The target is a 99-residue sequence from an AMP-binding enzyme C-terminal domain-containing protein of the Pentapetalae, and may be just one domain of it.

Target sequence: MMMCGSEKEVESVLYWNPAVNEAAVVAKPDKFYGVTPCAFVCLKSAGLDCSVPSEDIMEFCKERLPHFLAPKTVVFTEALPKTSTVQKFVLREIAMSVG

The starting binder is a 126-residue nanobody: QVQLVESGGGLVQAGGSLRLSCAVSGRISSTYTMGWFRQAPGKEREFVATIYSSSGTTLYADSVKGRFTISRDTAKNMVFLQMNSLKIEDTALYYCAVPQYITINGVRIAAPNPYWGQGTQVTVSS

The two are predicted to dock like this:
Amino acid sequence: MMMCGSEKEVESVLYWNPAVNEAAVVAKPDKFYGVTPCAFVCLKSAGLDCSVPSEDIMEFCKERLPHFLAPKTVVFTEALPKTSTVQKFVLREIAMSVG
Amino acid sequence: QVQLVESGGGLVQAGGSLRLSCAVSGRISSTYTMGWFRQAPGKEREFVATIYSSSGTTLYADSVKGRFTISRDTAKNMVFLQMNSLKIEDTALYYCAVPQYITINGVRIAAPNPYWGQGTQVTVSS
């Protein structure tokens, strides 16, 4: 069962990437896998750096995590929706609407 | 449409300073995220500095941290890059850029094809 602990493990790995400013991971429903990790990533370049495609983030994670934990979806954002903490329910709704 | 025009480049000796300007015009939100990038001959364009729209937070590439300062004058629709303690390796064509975003549920998601200026040349000599 993919729980918030797994999300935190993936987030910890993403924070080691020097291009990443902030990241949050949620479970995205998937008709083939049940759920897959979906990473929302704020790059230090604010998404302006075309040389950091989503595949580079995915591969960075595959090298450092069991393959089933590596995100299948990466979405670049300007900022994460936060109050005192990241509002993951907002991110889950977006993850359901992106392909 | 958003248009970006950089200025302030030139020839400067190592250890010197320059201030780059980016004039922003056209249809843009009340605040905007902006970045400075540079490209040296034969190299890929690299990130230099970002100023975020909502917070005004600034972020820098490690190679320029402590030497460069990004700032904004929203009344004049201008963004600046103050470059101090210049090194020969800072020689490059410097671009300002503004991202395009798509908003979904209050979250700004990066869209392809940011707006870019034409660039201003900075040449640092020994």

The site on the target takes in the K44 to D49 loop, strand residues including N21, L43, V75 and F76, a loop carrying T77, E78 and P81, and a helix bearing E93 and I94. Numbering runs sequentially along each chain rather than following an antibody scheme. Every structure and binding effect here is a computational prediction, with nothing measured in the lab. Each round applies edits to the running best, initially the starting nanobody.

Problem: Binder S53, in CDR2, hydrogen-bonds to target E78, while I109, in CDR3, rests against target V75. What does S53L+I109S do?

Solution: It brings a large predicted loss, and the nanobody cannot be placed reliably. Leucine has no hydroxyl and serine offers little hydrophobic surface, so either edit could be responsible.

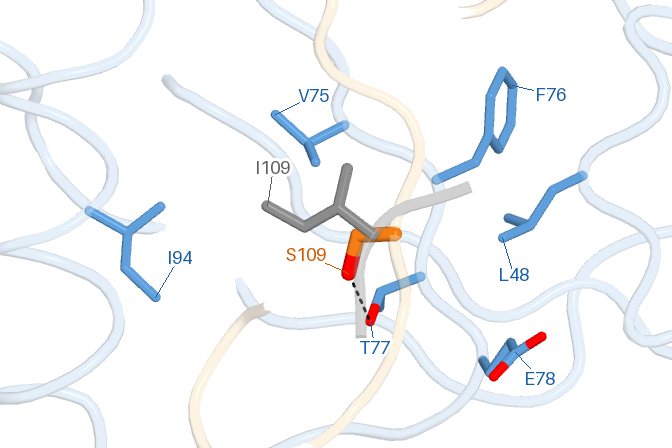
I109S near target V75, F76 and I94, with the old side chain gray, the new one orange and target residues blue. Each close-up shows one of several predicted models, with close polar atoms joined by dashes; the description keeps to bonds found in a majority of the models.

Problem: In CDR3, Y101 hydrogen-bonds to the target's A46 backbone and touches E78. Binder R108 meets E78 through packing, a backbone hydrogen bond and a salt bridge. How does Y101N+R108K fare?

Solution: The pair is predicted to be highly damaging, with no dependable model of the complex. Lysine keeps the charge, which casts tentative suspicion on the lost aromatic ring.

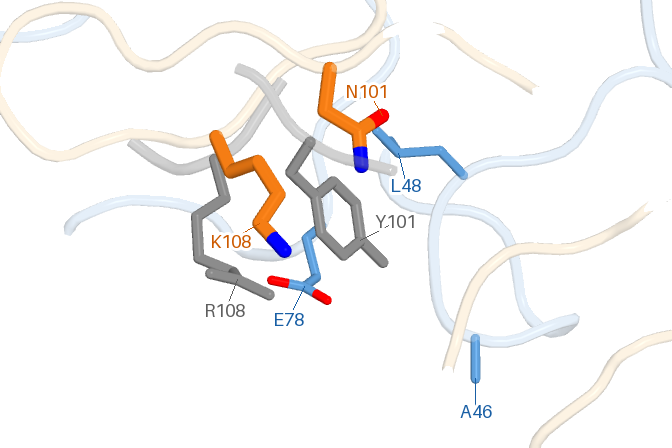
Y101N+R108K beside target A46, L48 and E78.

Problem: Binder S53 and Y101 both contact target E78, and Y101 also bonds to the target's A46 backbone. What about S53I+Y101R?

Solution: The predicted loss is large and the binding geometry uncertain. Arginine might seem a natural partner for glutamate, but it comes here at the cost of two hydroxyls and a ring.

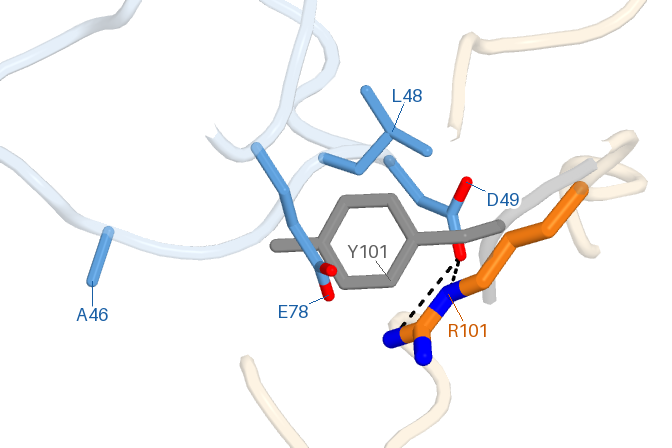
Y101R with target A46, L48, D49 and E78.

Problem: Binder G35, in CDR1, grazes target L48, and A97, in CDR3, sits against it. Binder I109 touches target V75. What follows from G35A+A97P+I109T?

Solution: These edits are predicted to be deleterious. No trustworthy pose emerges, so backbone strain from proline and poorer packing by threonine remain guesses.

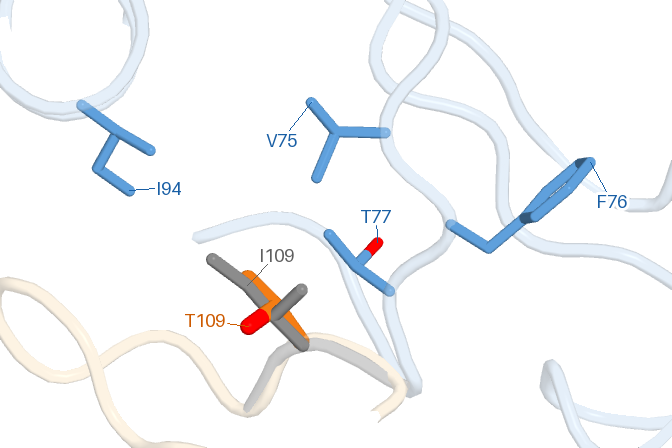
I109T among target V75, F76, T77 and I94.

Problem: In CDR2, T50 and Y52 hydrogen-bond to the target backbone at K44 and L43 respectively, and Y52 also leans on target A46 and E78. Binder G35 skims target L48. What happens with G35L+T50S+Y52L?

Solution: A large predicted loss follows, leaving the contacts unresolved. Leucine at 52 cannot make the side-chain hydrogen bond, and leucine at 35 may crowd its neighbours.

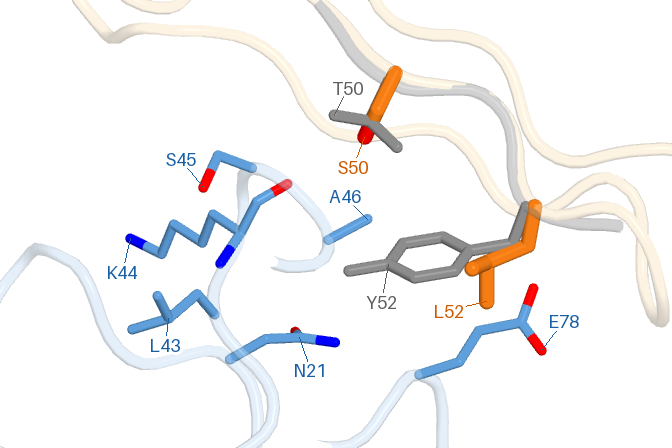
T50S+Y52L laid onto the earlier design's pose, near target L43, K44 and A46.

Problem: Two CDR3 residues reach the target helix: N105 touches its I94, and V107 nestles among target T77, P81 and I94. How does N105L+V107L compare?

Solution: It is predicted to be damaging, and no clear binding mode is found. The longer leucine may fit valine's niche poorly, though the edits are not tested separately.

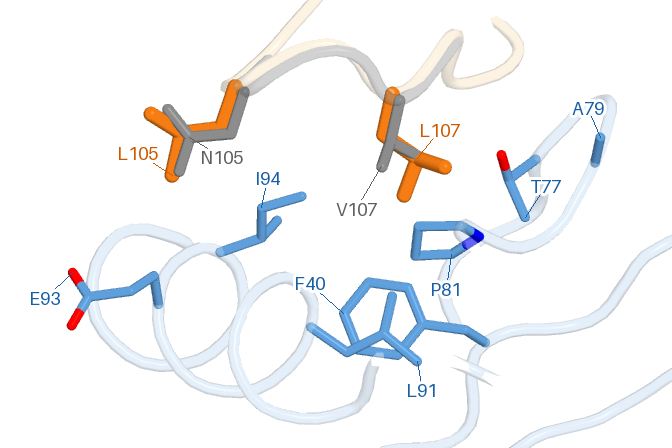
N105L+V107L facing target T77, P81, E93 and I94.

Problem: Binder T33, in CDR1, hydrogen-bonds to target E78, and binder Y52 to the target's L43 backbone. What is the effect of T33I+Y52F?

Solution: The result is a heavy predicted loss, without a credible pose. Both edits roughly preserve shape while removing a hydroxyl, suggesting that at least one of those bonds matters.

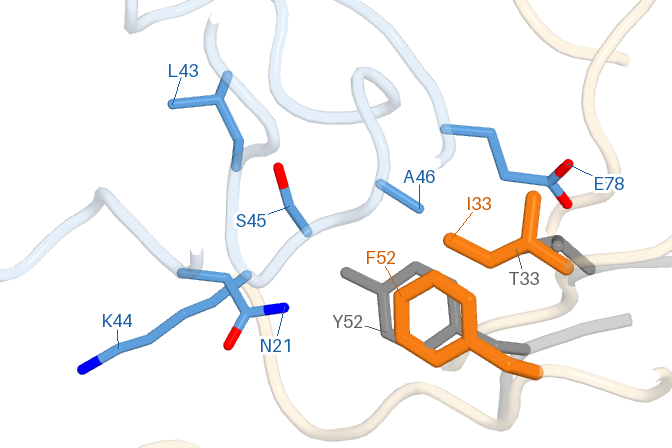
T33I+Y52F overlaid on the earlier design's pose, with target L43, A46 and E78.

Problem: Binder Y101 contacts target A46 and E78, while binder N105 lies against target I94. Where does Y101N+N105M lead?

Solution: It is predicted to be strongly deleterious, so the starting nanobody remains the running best. The pose is too uncertain to interpret, although Y101N has now appeared in two large losses.

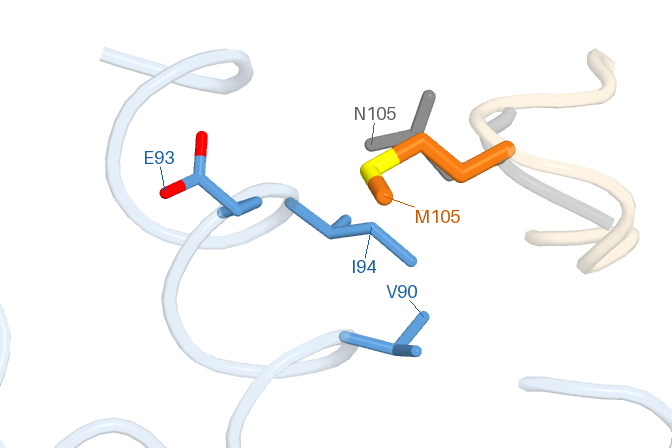
N105M next to target V90, E93 and I94.

Problem: Binder Y52 bonds to the target's L43 backbone and touches its A46 and E78. In CDR3, N105 meets target I94, and A110 lies on target F76, bonding backbone to backbone. What does Y52R+N105L+A110I do?

Solution: It yields a predicted gain and becomes the running best. R52 hydrogen-bonds to the backbones of target L43 and E78, and L105 covers target E93 as well as I94. I110 keeps the backbone bond and contacts target G47, F76, T77 and E78. Binder S53 loses its bond to E78, but the longer side chains plausibly compensate. No single edit can take the credit.

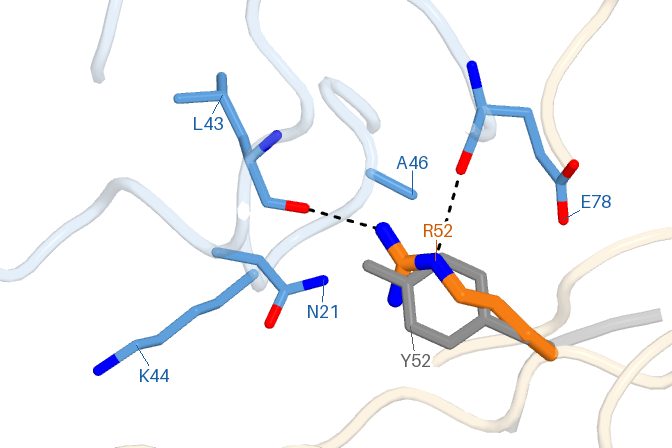
Y52R with target N21, L43, K44 and E78.

Problem: Binder T33 hydrogen-bonds to target E78, while binder R108 lies along E78 and bonds to its backbone. How does T33S+R108M fare?

Solution: The pair is predicted to be beneficial and is carried forward. S33 keeps the hydrogen bond, M108 keeps the packing and backbone bond, and binder S53 regains its bond to E78. The smaller serine may let nearby hydroxyls settle around the glutamate, and position 108 apparently can do without a charge.

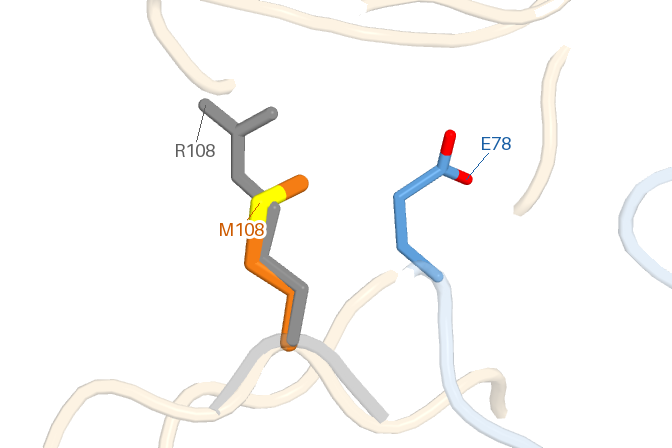
R108M alongside target E78.

Problem: Binder S53 bonds to target E78, and binder I110 now rests on target F76 and T77, bonding to the F76 backbone. What comes of S53R+I110A?

Solution: The predicted loss is large. R53 finds no lasting partner, and A110 keeps its F76 contacts but no longer reaches T77. Both the missing hydroxyl and the reduced packing may contribute.

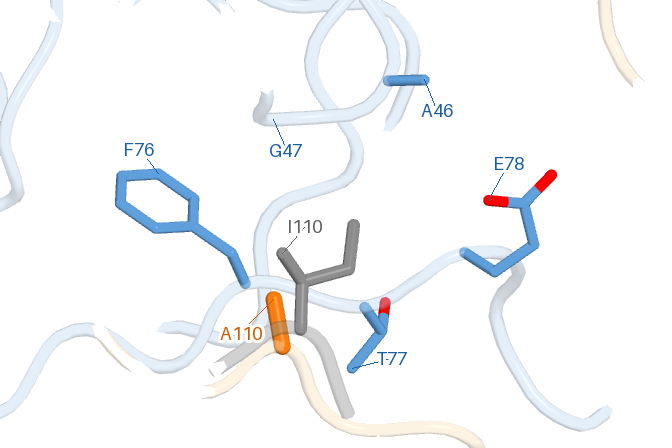
I110A near target G47, F76 and T77.

Problem: M34, in CDR1, only brushes target L48, while L59, in CDR2, lies against target K44 and S45. What about M34F+L59Y?

Solution: The edits are predicted to be neutral, and the running best stays. Each ring makes much the same contacts as its predecessor, suggesting room for larger side chains. Framework F47 picks up target S45 and D49, perhaps offsetting the loss of binder S53's bond to target E78.

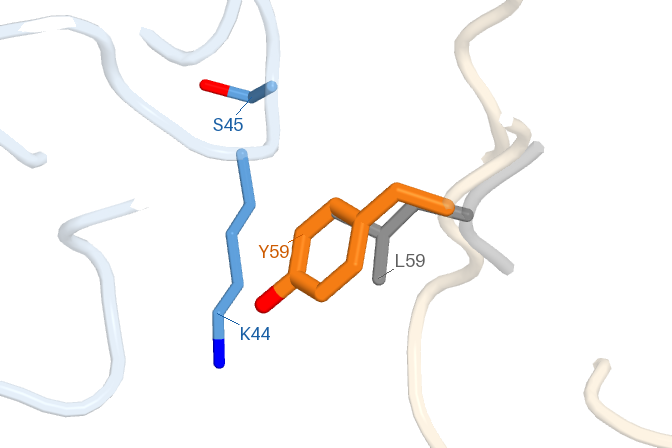
L59Y beside target K44 and S45.

Problem: Binder T50 now touches target S45 and L48. In CDR3, I104 meets target I94, and I110 covers target F76 and T77. How does T50R+I104V+I110L turn out?

Solution: It is predicted to be severely damaging. R50 bonds to the target's K44 backbone and touches S45, V104 retains target I94, and L110 keeps target F76 but trades T77 for G47. Binder positions 50 and 114 both lose target L48, and S53 loses its bond to target E78. The new hydrogen bond apparently cannot make up for these losses.

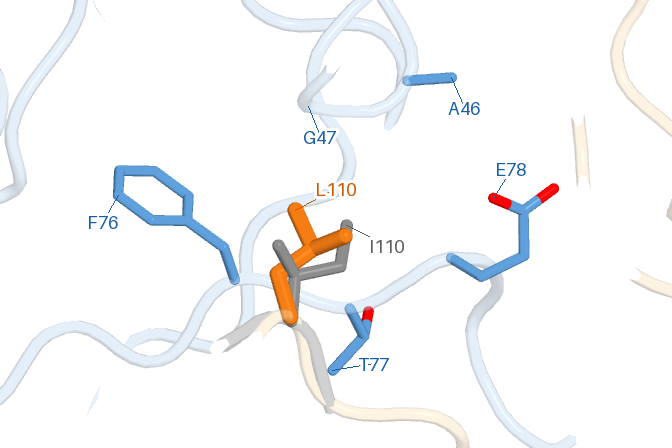
I110L among target G47, F76 and T77.

Problem: Binder S33 and S53 each hydrogen-bond to target E78. What happens with S33A+S53Q?

Solution: A steep predicted loss results. A33 only grazes target A46 and E78, and Q53 makes no consistent contact. Glutamine can donate hydrogen bonds, so short reach may matter here as well as polarity.

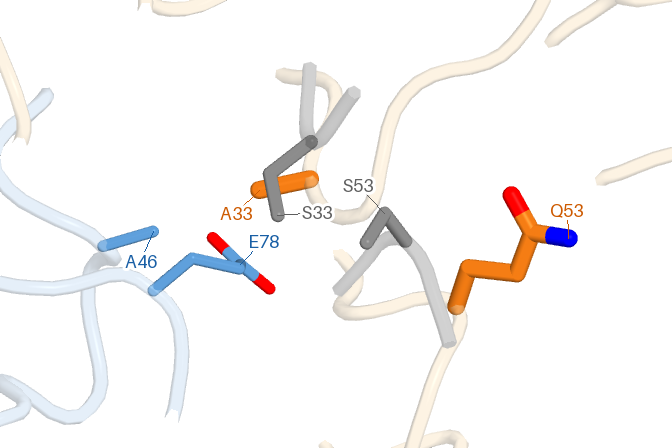
S33A+S53Q with target A46 and E78.

Problem: Binder S33 bonds to target E78, and binder L59 rests on target K44 and S45. What does S33D+L59Y do?

Solution: The combination is predicted to be strongly deleterious. Y59 keeps the same neighbours, while D33 touches target A46 and puts a negative charge beside E78. Binder S53 and Y101 both lose their hydrogen bonds to that glutamate. Since L59Y was predicted to be tolerated earlier, repulsion from D33 is the likely cause.

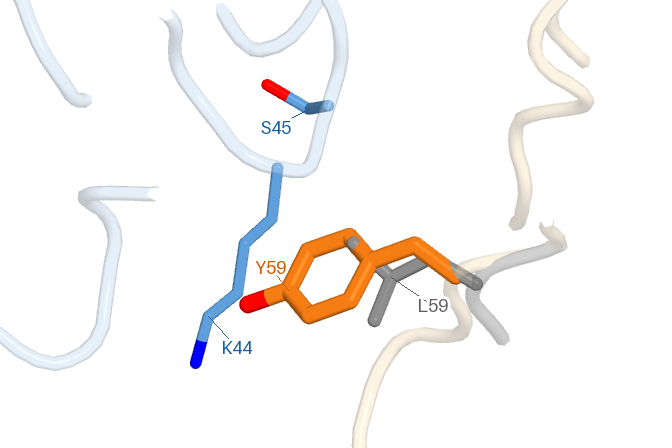
L59Y against target K44 and S45.

Problem: In the running best, A97 makes only glancing contact with target L48, and Y101 both hydrogen-bonds to target E78 and lies against it. How does A97I+Y101D compare?

Solution: It produces a large predicted loss. I97 reaches L48, but binder P114 shifts from there to target C50, and D101 has no stable contact. E78 gains bonds from binder S54 while losing the one from S53. Replacing a ring with an acid near a glutamate is a plausible cause, though it is not isolated.

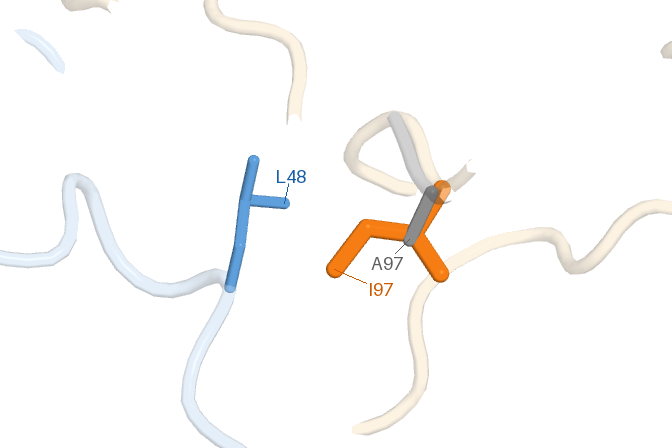
A97I next to target L48.

Problem: S55, in CDR2, has no regular contact with the target, while binder M108 lies along target E78 and bonds to its backbone. What follows from S55D+M108R?

Solution: The edits are predicted to be advantageous and join the running best. D55 just brushes target N21, and R108 makes the same contacts as methionine, so the edited residues' contacts do not explain the gain. It may be indirect, since binder R52 now rests on target N21 and K44, and the backbone of binder S54 bonds to E78.

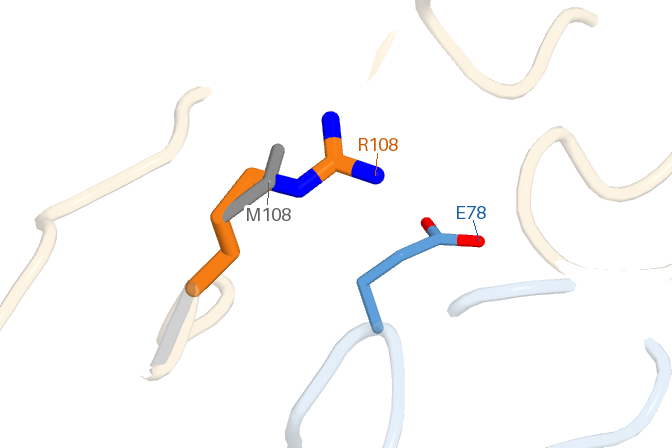
M108R beside target E78.

That design is the overall best. It carries T33S+Y52R+S55D+N105L+A110I and shows a large predicted gain over the start, with a confidently modelled interface.

Final sequence: QVQLVESGGGLVQAGGSLRLSCAVSGRISSTYSMGWFRQAPGKEREFVATIRSSDGTTLYADSVKGRFTISRDTAKNMVFLQMNSLKIEDTALYYCAVPQYITILGVRIIAPNPYWGQGTQVTVSS

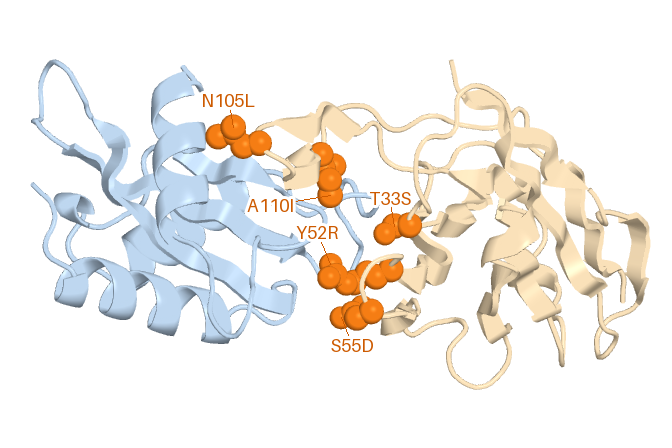
The whole final complex, with the target pale blue, the binder pale orange and side chains that differ from the start as orange spheres.

The predictions favor a binder that surrounds target E78 with hydrogen-bond donors: small serines at 33, 53 and 54, and tyrosine at 101. At binder position 52 they favor a long side chain able to bond to the target's L43 backbone, with arginine in the best design. Binder positions 108 and 110 pair backbone to backbone with target E78 and F76. Arginine or methionine serves at 108, while isoleucine at 110 also reaches target T77.

Around this polar centre, the favored contacts are mostly hydrophobic. Binder I104, L105 and V107 gather around target I94, I109 covers target V75, and binder F37, T50, P99 and P114 meet target L48. Binder positions 34 and 59 appear to tolerate aromatic rings.

The clearest thing to avoid is a negative charge right beside target E78. Every round that replaces binder S53, Y101, I109, T50 or G35, or removes side-chain hydrogen bonding at 33 or 52, also brings a predicted loss. Those edits always came with others, so the individual costs are uncertain, but the predictions favor keeping those residues and their bonds.